# Nanobody edits against an Immunity protein 35 domain from Flavobacterium columnare

A strand tyrosine, surrounded by side chains from the binder's framework, CDR1 and CDR3, marks this site on the Immunity protein 35 domain-containing protein of Flavobacterium columnare. All structures and binding effects here are computed predictions, not laboratory measurements.

Target sequence: MLTDQEMLKVAERYLEKRKGTKTIDVIIEGIYKKPYGNIYSYQSKDYIDTGNFNKSLVGNAPFLVEKETGRVVQFSTSTILEEEIKAYENGTIGKSLDLYWYPDEDRFDYK

Starting nanobody (VHH): EVQLVESGGGVVQPGGSLRLSCVASRITVSFNTMAWYRQTPGNQRDWLATINSRGNTDYADSVKGRFTVSRDNAKNTVYLQMNSLRPEDTALYYCRDMPFDYWGQGTLVTVSS

Here is the predicted structure of the unmutated complex.
């Protein structure tokens, strides 16, 4: 079982992984705690620091770090967060090629 | 799930003070950007104040110098200290968790002689 600090480190590493070659810095903006892990929201650092709307991200859906394994689950932007949470909890979350990230293997998967 | 519960509203005379509280569950007040809004009947909710994870605060011009947002991390609570209250401050006051867009049910402030 990961601690809150260990899950936060996984979340931060995930954001760096997703950055790739982009120059936009992002930071964790919020934490929503669940018994099975923590859901993280993120935003551009520039927008947070300046309030400049032209710096804000759009389509930046939250993601879950699972407490037991540290696996990351990327929620979709196509529905509201509450529906994505419900789908995850019911085992009906929609598949995508980058749905899961396994931090120990640095591997994306859809299963 | 996330619950935001405002309290501390009431009836106060002009020039008086009130402190509103917003107790949060499931989200972390010391980390999440939190905001206060107010609403009068028939109008949109108006933004008043924000406090972010860095402790930076920002205020609407209408309340600058009179209202102060703060937090108590041990109690997972955000406060709005309201001083020099005016009749036009009469409204339903809401706490909002900005990152996940959750709202409380509101607490009523009435400024009246």
């Amino acid at each position: 079982m990961l601690t809150d600090q260990e899950m936060l480190k996984v979340a931060e590493r995930y954001l760096e992984k997703r950055k790739g070659t982009k120059t936009i810095d992002v930071i964790i903006e919020g934490i929503y705690k669940k018994p099975y892990g923590n859901i993280y929201s993120y935003q551009s650092k520039d927008y947070i620091d300046t309030g400049n709307f032209n710096k804000s991200l759009v389509g930046n859906a939250p993601f879950l770090v699972e407490k037991e394994t540290g696996r990351v689950v990327q929620f979709s932007t196509s529905t509201i967060l509450e529906e994505e949470i419900k789908a995850y909890e019911n085992g009906t979350i929609g598949k995508s090629l980058d749905l899961y990230w396994y931090p120990d293997e640095d591997r994306f998967d859809y299963k | 799930e996330v619950q935001l519960v405002e309290s501390g509203g009431g009836v106060v005379q002009p020039g008086g003070s009130l402190r509103l509280s917003c107790v949060a569950s499931r989200i972390t007040v010391s980390f999440n950007t939190m905001a206060w809004y107010r609403q009068t009947p028939g109008n949109q909710r108006d933004w008043l104040a924000t406090i972010n994870s860095r402790g930076n605060t920002d205020y609407a011009d209408s309340v600058k110098g009179r209202f102060t947002v703060s937090r108590d991390n041990a109690k997972n609570t955000v406060y709005l200290q309201m001083n020099s209250l005016r009749p036009e401050d009469t409204a339903l006051y809401y706490c909002r968790d900005m990152p996940f867009d959750y709202w409380g049910q509101g607490t009523l402030v009435t400024v009246s002689s």

Numbering is sequential along each chain, so the tyrosine is target Tyr32. Each design is compared with the parent sequence, the best one up to that point. Edited residues are always the binder's.

## Asp101 to Gln

Asp101, in CDR3, has no steady target contact. Per the model, Gln probably leaves affinity about the same. It makes no lasting contact either, which may be why losing the charge matters little. The parent keeps Asp.

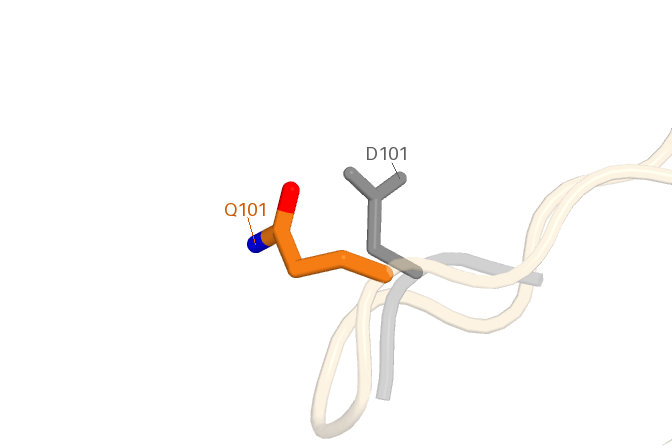
Asp101 to Gln, with the old side chain gray and the new one orange; target residues, blue in close-ups, are too distant to appear. Dashes in these pictures mark polar contacts in a single prediction; some don't hold up in repeat predictions, and the text doesn't count them.

## Thr33 to Lys

Thr33, in CDR1, grazes target Glu29. All told, the Lys variant is predicted to bind about as well. Despite its opposite charge, Lys also only brushes Glu29, forming no salt bridge. Thr stays.

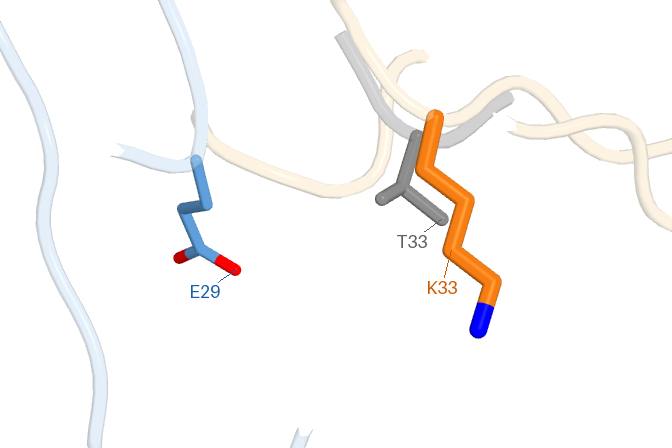
Thr33 to Lys, beside target Glu29.

## Thr28 to Val

Thr28, in CDR1, lightly touches target Ile31 and Lys33. Val is expected to strengthen the complex. It packs against both, probably because a methyl suits the isoleucine and the lysine's hydrocarbon stem better than a hydroxyl does. Val28 joins the parent sequence.

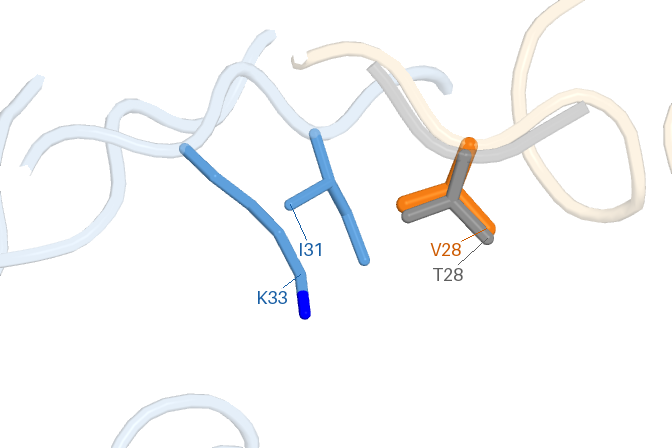
Thr28 to Val, with target Ile31 and Lys33.

## Phe100 to Ile

Phe100, in CDR3, nestles among target Gly30, Ile31, Tyr32, Ile39, Tyr40, Ser41, Pro62 and Leu81. Predicted binding with Ile is severely impaired. The model cannot place this binder with confidence, suggesting that a smaller, branched side chain cannot replace the flat ring. Phe stays.

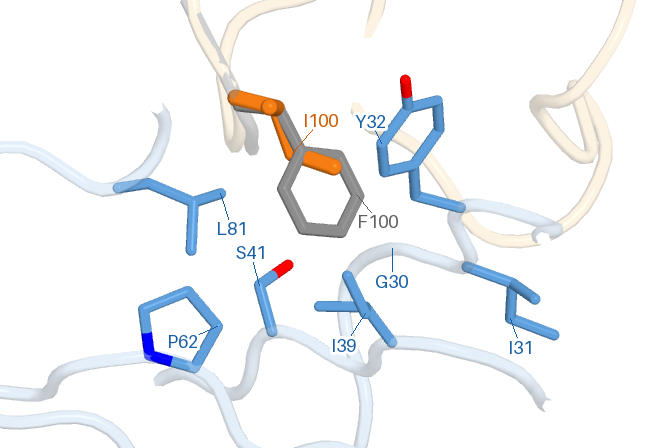
Phe100 to Ile, with target Gly30, Ile31, Tyr32, Ile39, Ser41, Pro62 and Leu81.

## Asn32 to Arg

Asn32, in CDR1, rests on target Gly30 and hydrogen-bonds to the backbone of target Ile31. Arg yields a far looser binder in the model. It merely skims target Glu29 and Gly30. Binder Thr33 gains hydrogen bonds to Glu29, but Val28 loses its packing and Arg26 its backbone bond to target Lys33. The long side chain probably fits poorly so close to the strand, and the edit is dropped.

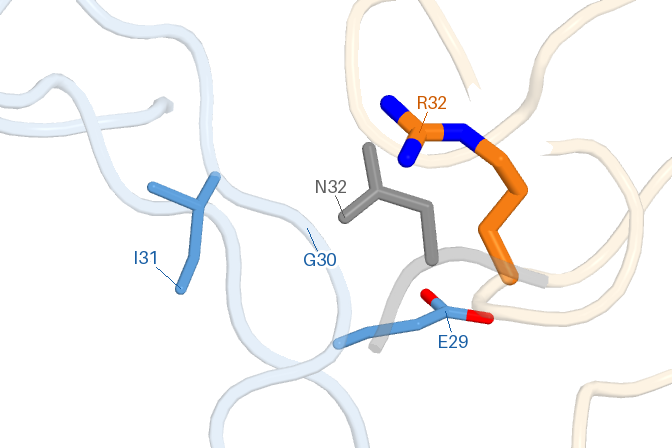
Asn32 to Arg, with target Glu29, Gly30 and Ile31.

## Arg26 to Val and Pro99 to Lys

Arg26, in CDR1, packs on target Tyr32 and pairs backbone to backbone with target Lys33. Pro99, in CDR3, lies against target Glu29 and Gly30. Per the model, these edits probably lower affinity sharply.

The binder shifts. Val26 has no steady contact, while Lys99 reaches target Ser41 and hydrogen-bonds to Asn60 and the Leu57 backbone. Binder Val29 takes over from Val28 on target Ile31 and Lys33, suggesting that CDR1 slips along the strand. Neither edit can be blamed alone, and neither is kept.

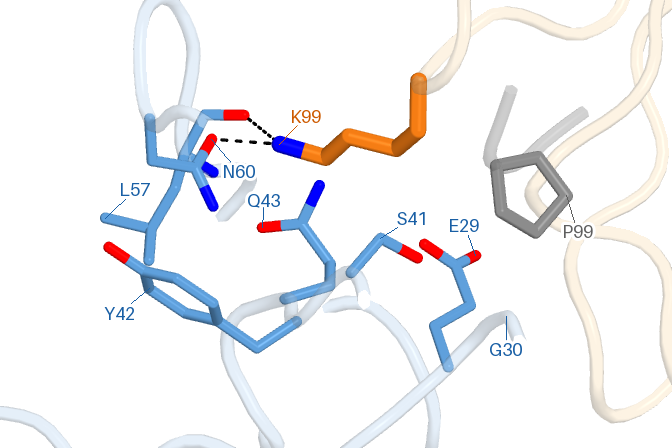
Pro99 to Lys, with target Glu29, Gly30, Ser41, Tyr42, Gln43, Leu57 and Asn60.

## Pro99 to Tyr

Pro99's contacts with target Glu29 and Gly30 now face a single edit. All told, the Tyr variant is predicted to bind much more weakly. Tyr packs on target Glu29 and Gln43 but leaves Gly30, while binder Asn32 loses Gly30 and Phe100 loses target Tyr40. Compact, rigid proline probably helps seat both loops, so it stays.

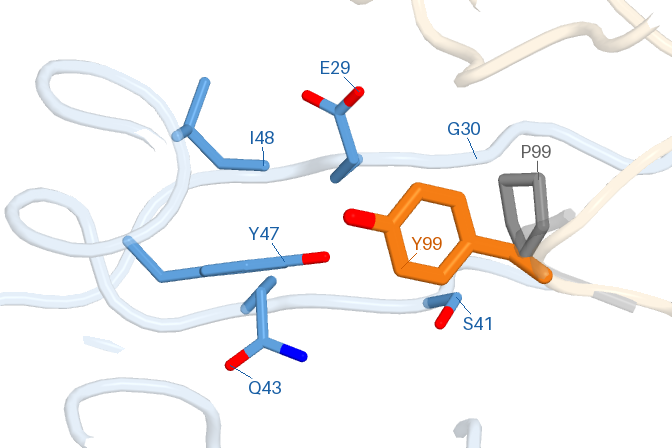
Pro99 to Tyr, with target Glu29, Gly30, Ser41, Gln43, Tyr47 and Ile48.

## Arg54 to Tyr

Arg54, in CDR2, forms a salt bridge with target Asp49, although the like charge of target Lys45 is close. Tyr is expected to weaken the complex. It packs on target Ile48, which apparently does not repay the lost charge pair. The parent keeps Arg.

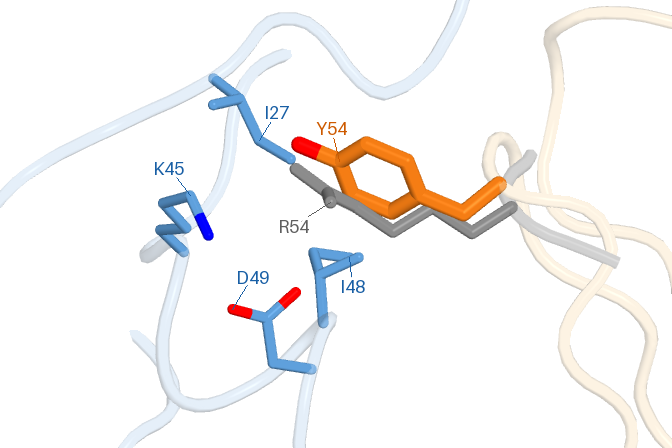
Arg54 to Tyr, with target Ile27, Lys45, Ile48 and Asp49.

## Arg26 to His and Thr57 to Ile

Arg26 engages target Tyr32 and the Lys33 backbone, whereas Thr57, in CDR2, has no steady contact. Modelled binding under this pair is improved. His26 keeps the same contacts, Ile57 makes no lasting ones, and binder Thr33 now packs on and hydrogen-bonds to target Glu29. The contacts do not reveal which edit is responsible. Both enter the parent sequence.

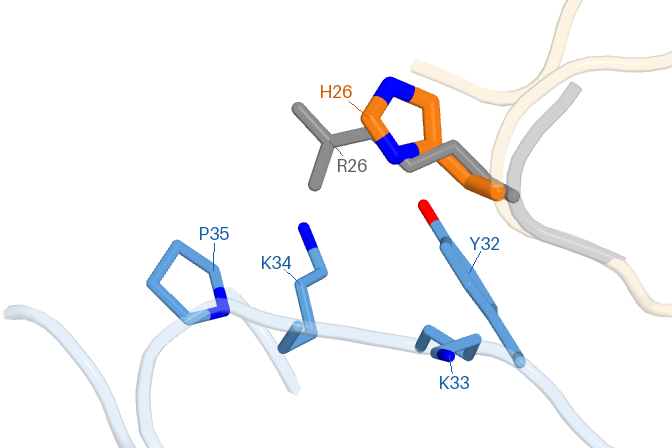
Arg26 to His, with target Tyr32, Lys33, Lys34 and Pro35.

## Phe31 to Tyr and Asn32 to Gln

Phe31, in CDR1, covers the target strand from Ile28 to Ile31. Asn32 packs on target Gly30 and Ile31 and bonds to the latter's backbone. Together, the edits yield a looser predicted binder. Tyr31 leaves Glu29 and Gly30, while Gln32 keeps the hydrogen bond but stops packing on Ile31. Either enlargement could spoil the close fit, and both are dropped.

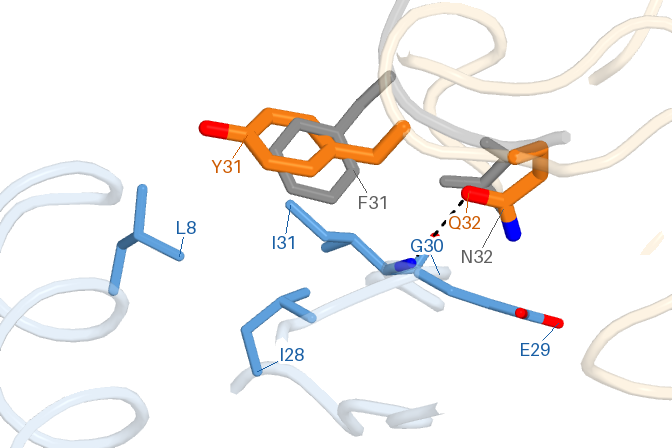
Phe31 to Tyr and Asn32 to Gln, with target Leu8, Ile28, Glu29, Gly30 and Ile31.

## Thr33 to Tyr

In the current parent, Thr33 packs on and hydrogen-bonds to target Glu29. Per the model, Tyr probably lowers affinity. Its backbone bonds to that of Glu29, and it packs on target Ile48 instead. Lys was tolerated when this contact was faint, so the cost may come from the ring's bulk or from losing the now closer threonine contact. Thr stays.

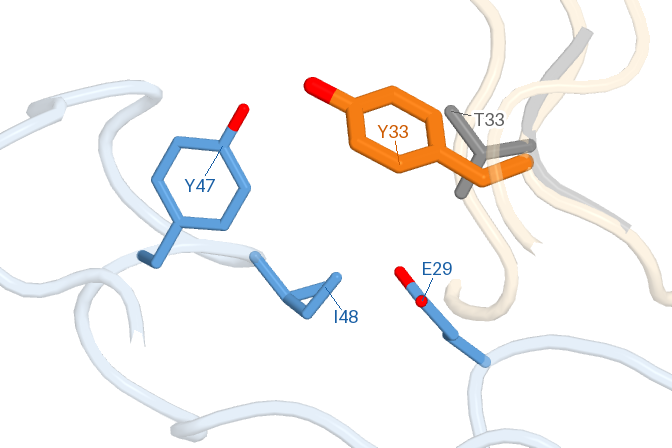
Thr33 to Tyr, with target Glu29, Tyr47 and Ile48.

## His26 to Arg and Phe31 to Tyr

His26 engages target Tyr32 and Lys33, and Phe31 spans target Ile28 to Ile31. All told, this variant is predicted to bind more weakly. Arg26 preserves the histidine's contacts. Tyr31 reaches target Leu8 but again leaves Glu29 and Gly30, while binder Val28 loses target Lys33 and Phe100 loses target Tyr40. The added hydroxyl may displace the ring, though Tyr31 is never tested alone. The parent is unchanged.

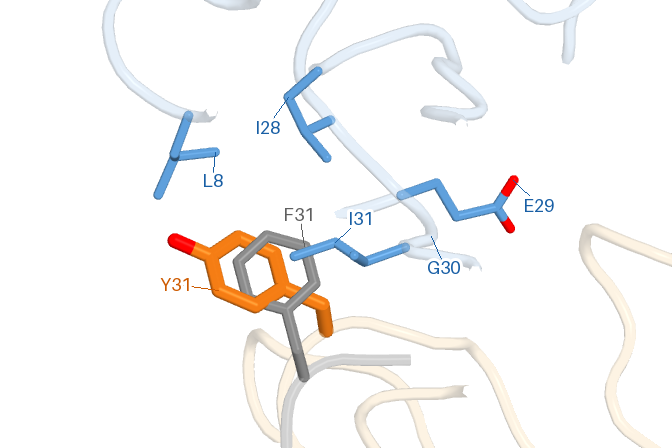
Phe31 to Tyr, with target Leu8, Ile28, Glu29, Gly30 and Ile31.

## His26 to Ile

His26 packs on target Tyr32 and shares a backbone hydrogen bond with target Lys33. Ile is expected to weaken the complex greatly. It still touches Tyr32, but the bond disappears, as does the packing of binder Ile27 and Val28. Like the earlier Val, Ile branches next to the backbone, which may disfavor a loop shape that Arg and His allow. His stays.

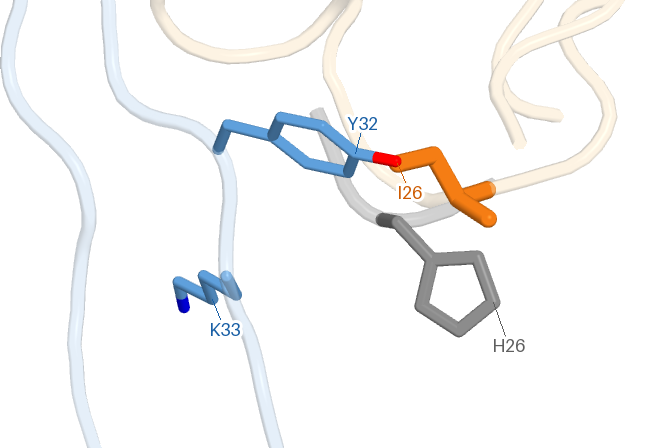
His26 to Ile, with target Tyr32 and Lys33.

## Phe100 to Ile, with His26 and Ile57 present

Phe100 still occupies the pocket between the target strands, Pro62 and Leu81. Predicted binding with Ile is again severely impaired. This time a pose emerges, in which Ile retains only target Tyr32 and Leu81. Binder Asn32 and Asp97 gain hydrogen bonds to that tyrosine, but Val2 and His26 lose contact with it. An underfilled pocket seems to unsettle the surrounding interface, and Phe stays.

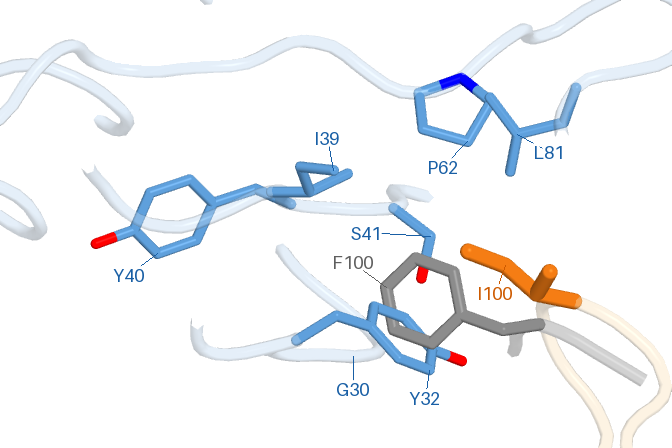
Phe100 to Ile, with target Gly30, Tyr32, Ile39, Tyr40, Ser41, Pro62 and Leu81.

## Val28 to Trp and Phe100 to Leu

Val28 packs on target Ile31 and Lys33, and Phe100 fills its pocket. These edits yield a much looser binder in the model, with no reliable placement on the target. Losing the ring at 100 could suffice, given the Ile results, so the effect of Trp28 remains unknown. Neither is kept.

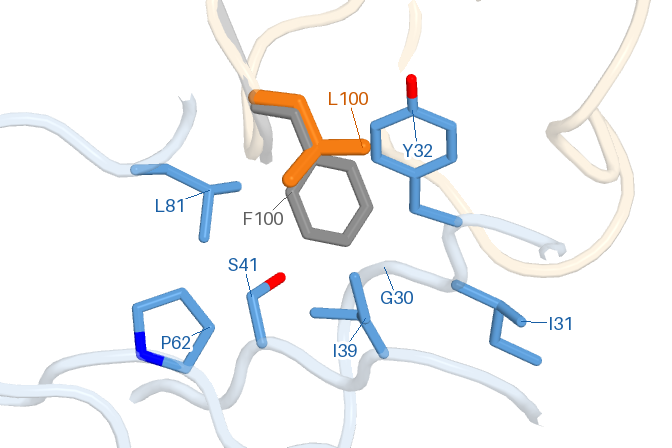
Phe100 to Leu, with target Gly30, Ile31, Tyr32, Ile39, Ser41, Pro62 and Leu81.

## Ser53 to Arg

Ser53, in CDR2, only grazes target Ile27, Ile28, Glu29 and Ile48. Per the model, Arg probably boosts affinity. It packs on Ile27 and hydrogen-bonds to the Ile28 backbone, while binder Phe31 gains target Leu8. Its long stem and hydrogen-bonding tip appear to bridge a gap that serine leaves open. Arg53 is carried forward.

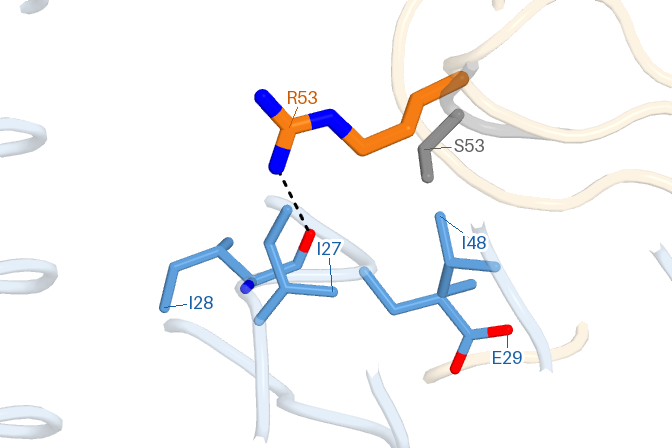
Ser53 to Arg, with target Ile27, Ile28, Glu29 and Ile48.

## The resulting design

The best design overall carries Arg26 to His, Thr28 to Val, Ser53 to Arg and Thr57 to Ile. It is predicted to bind far better than the starting nanobody, with a confidently modelled interface.

Final sequence: EVQLVESGGGVVQPGGSLRLSCVASHIVVSFNTMAWYRQTPGNQRDWLATINRRGNIDYADSVKGRFTVSRDNAKNTVYLQMNSLRPEDTALYYCRDMPFDYWGQGTLVTVSS

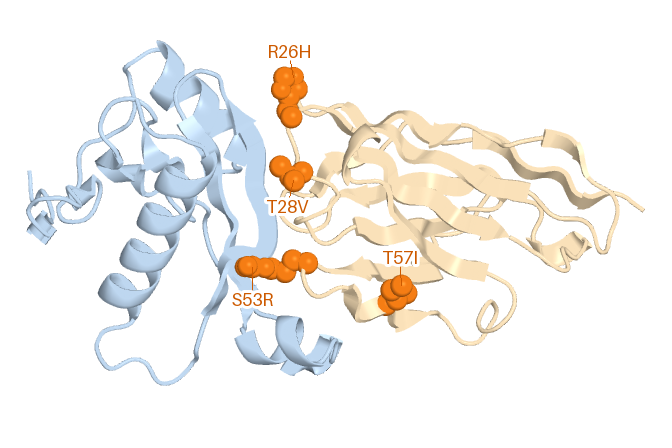
The final complex, with the target pale blue, the binder pale orange and side chains that differ from the start as orange spheres.

## What this target wants from a binder

The predictions favor a binder that lies closely along the target strand from Ile27 to Lys33. In CDR3, they favor aromatic Phe100 in the pocket, beside compact Pro99. Binder Val2, His26, Ile27 and Tyr102 help enclose target Tyr32.

In CDR1, they favor a residue at 26 that preserves the backbone bond to target Lys33, a small hydrophobe at 28, Phe31 across the strand, and short polar side chains at 32 and 33. In CDR2, they favor Arg53 reaching the strand backbone and Arg54 pairing with target Asp49.

The edits to avoid, by these predictions, are aliphatic replacements at 100, β-branched residues at 26, bulky ones at 32 or 99, and Tyr at 33, 54 and probably 31. New contacts seldom seem to compensate for pulling the loops off the strand.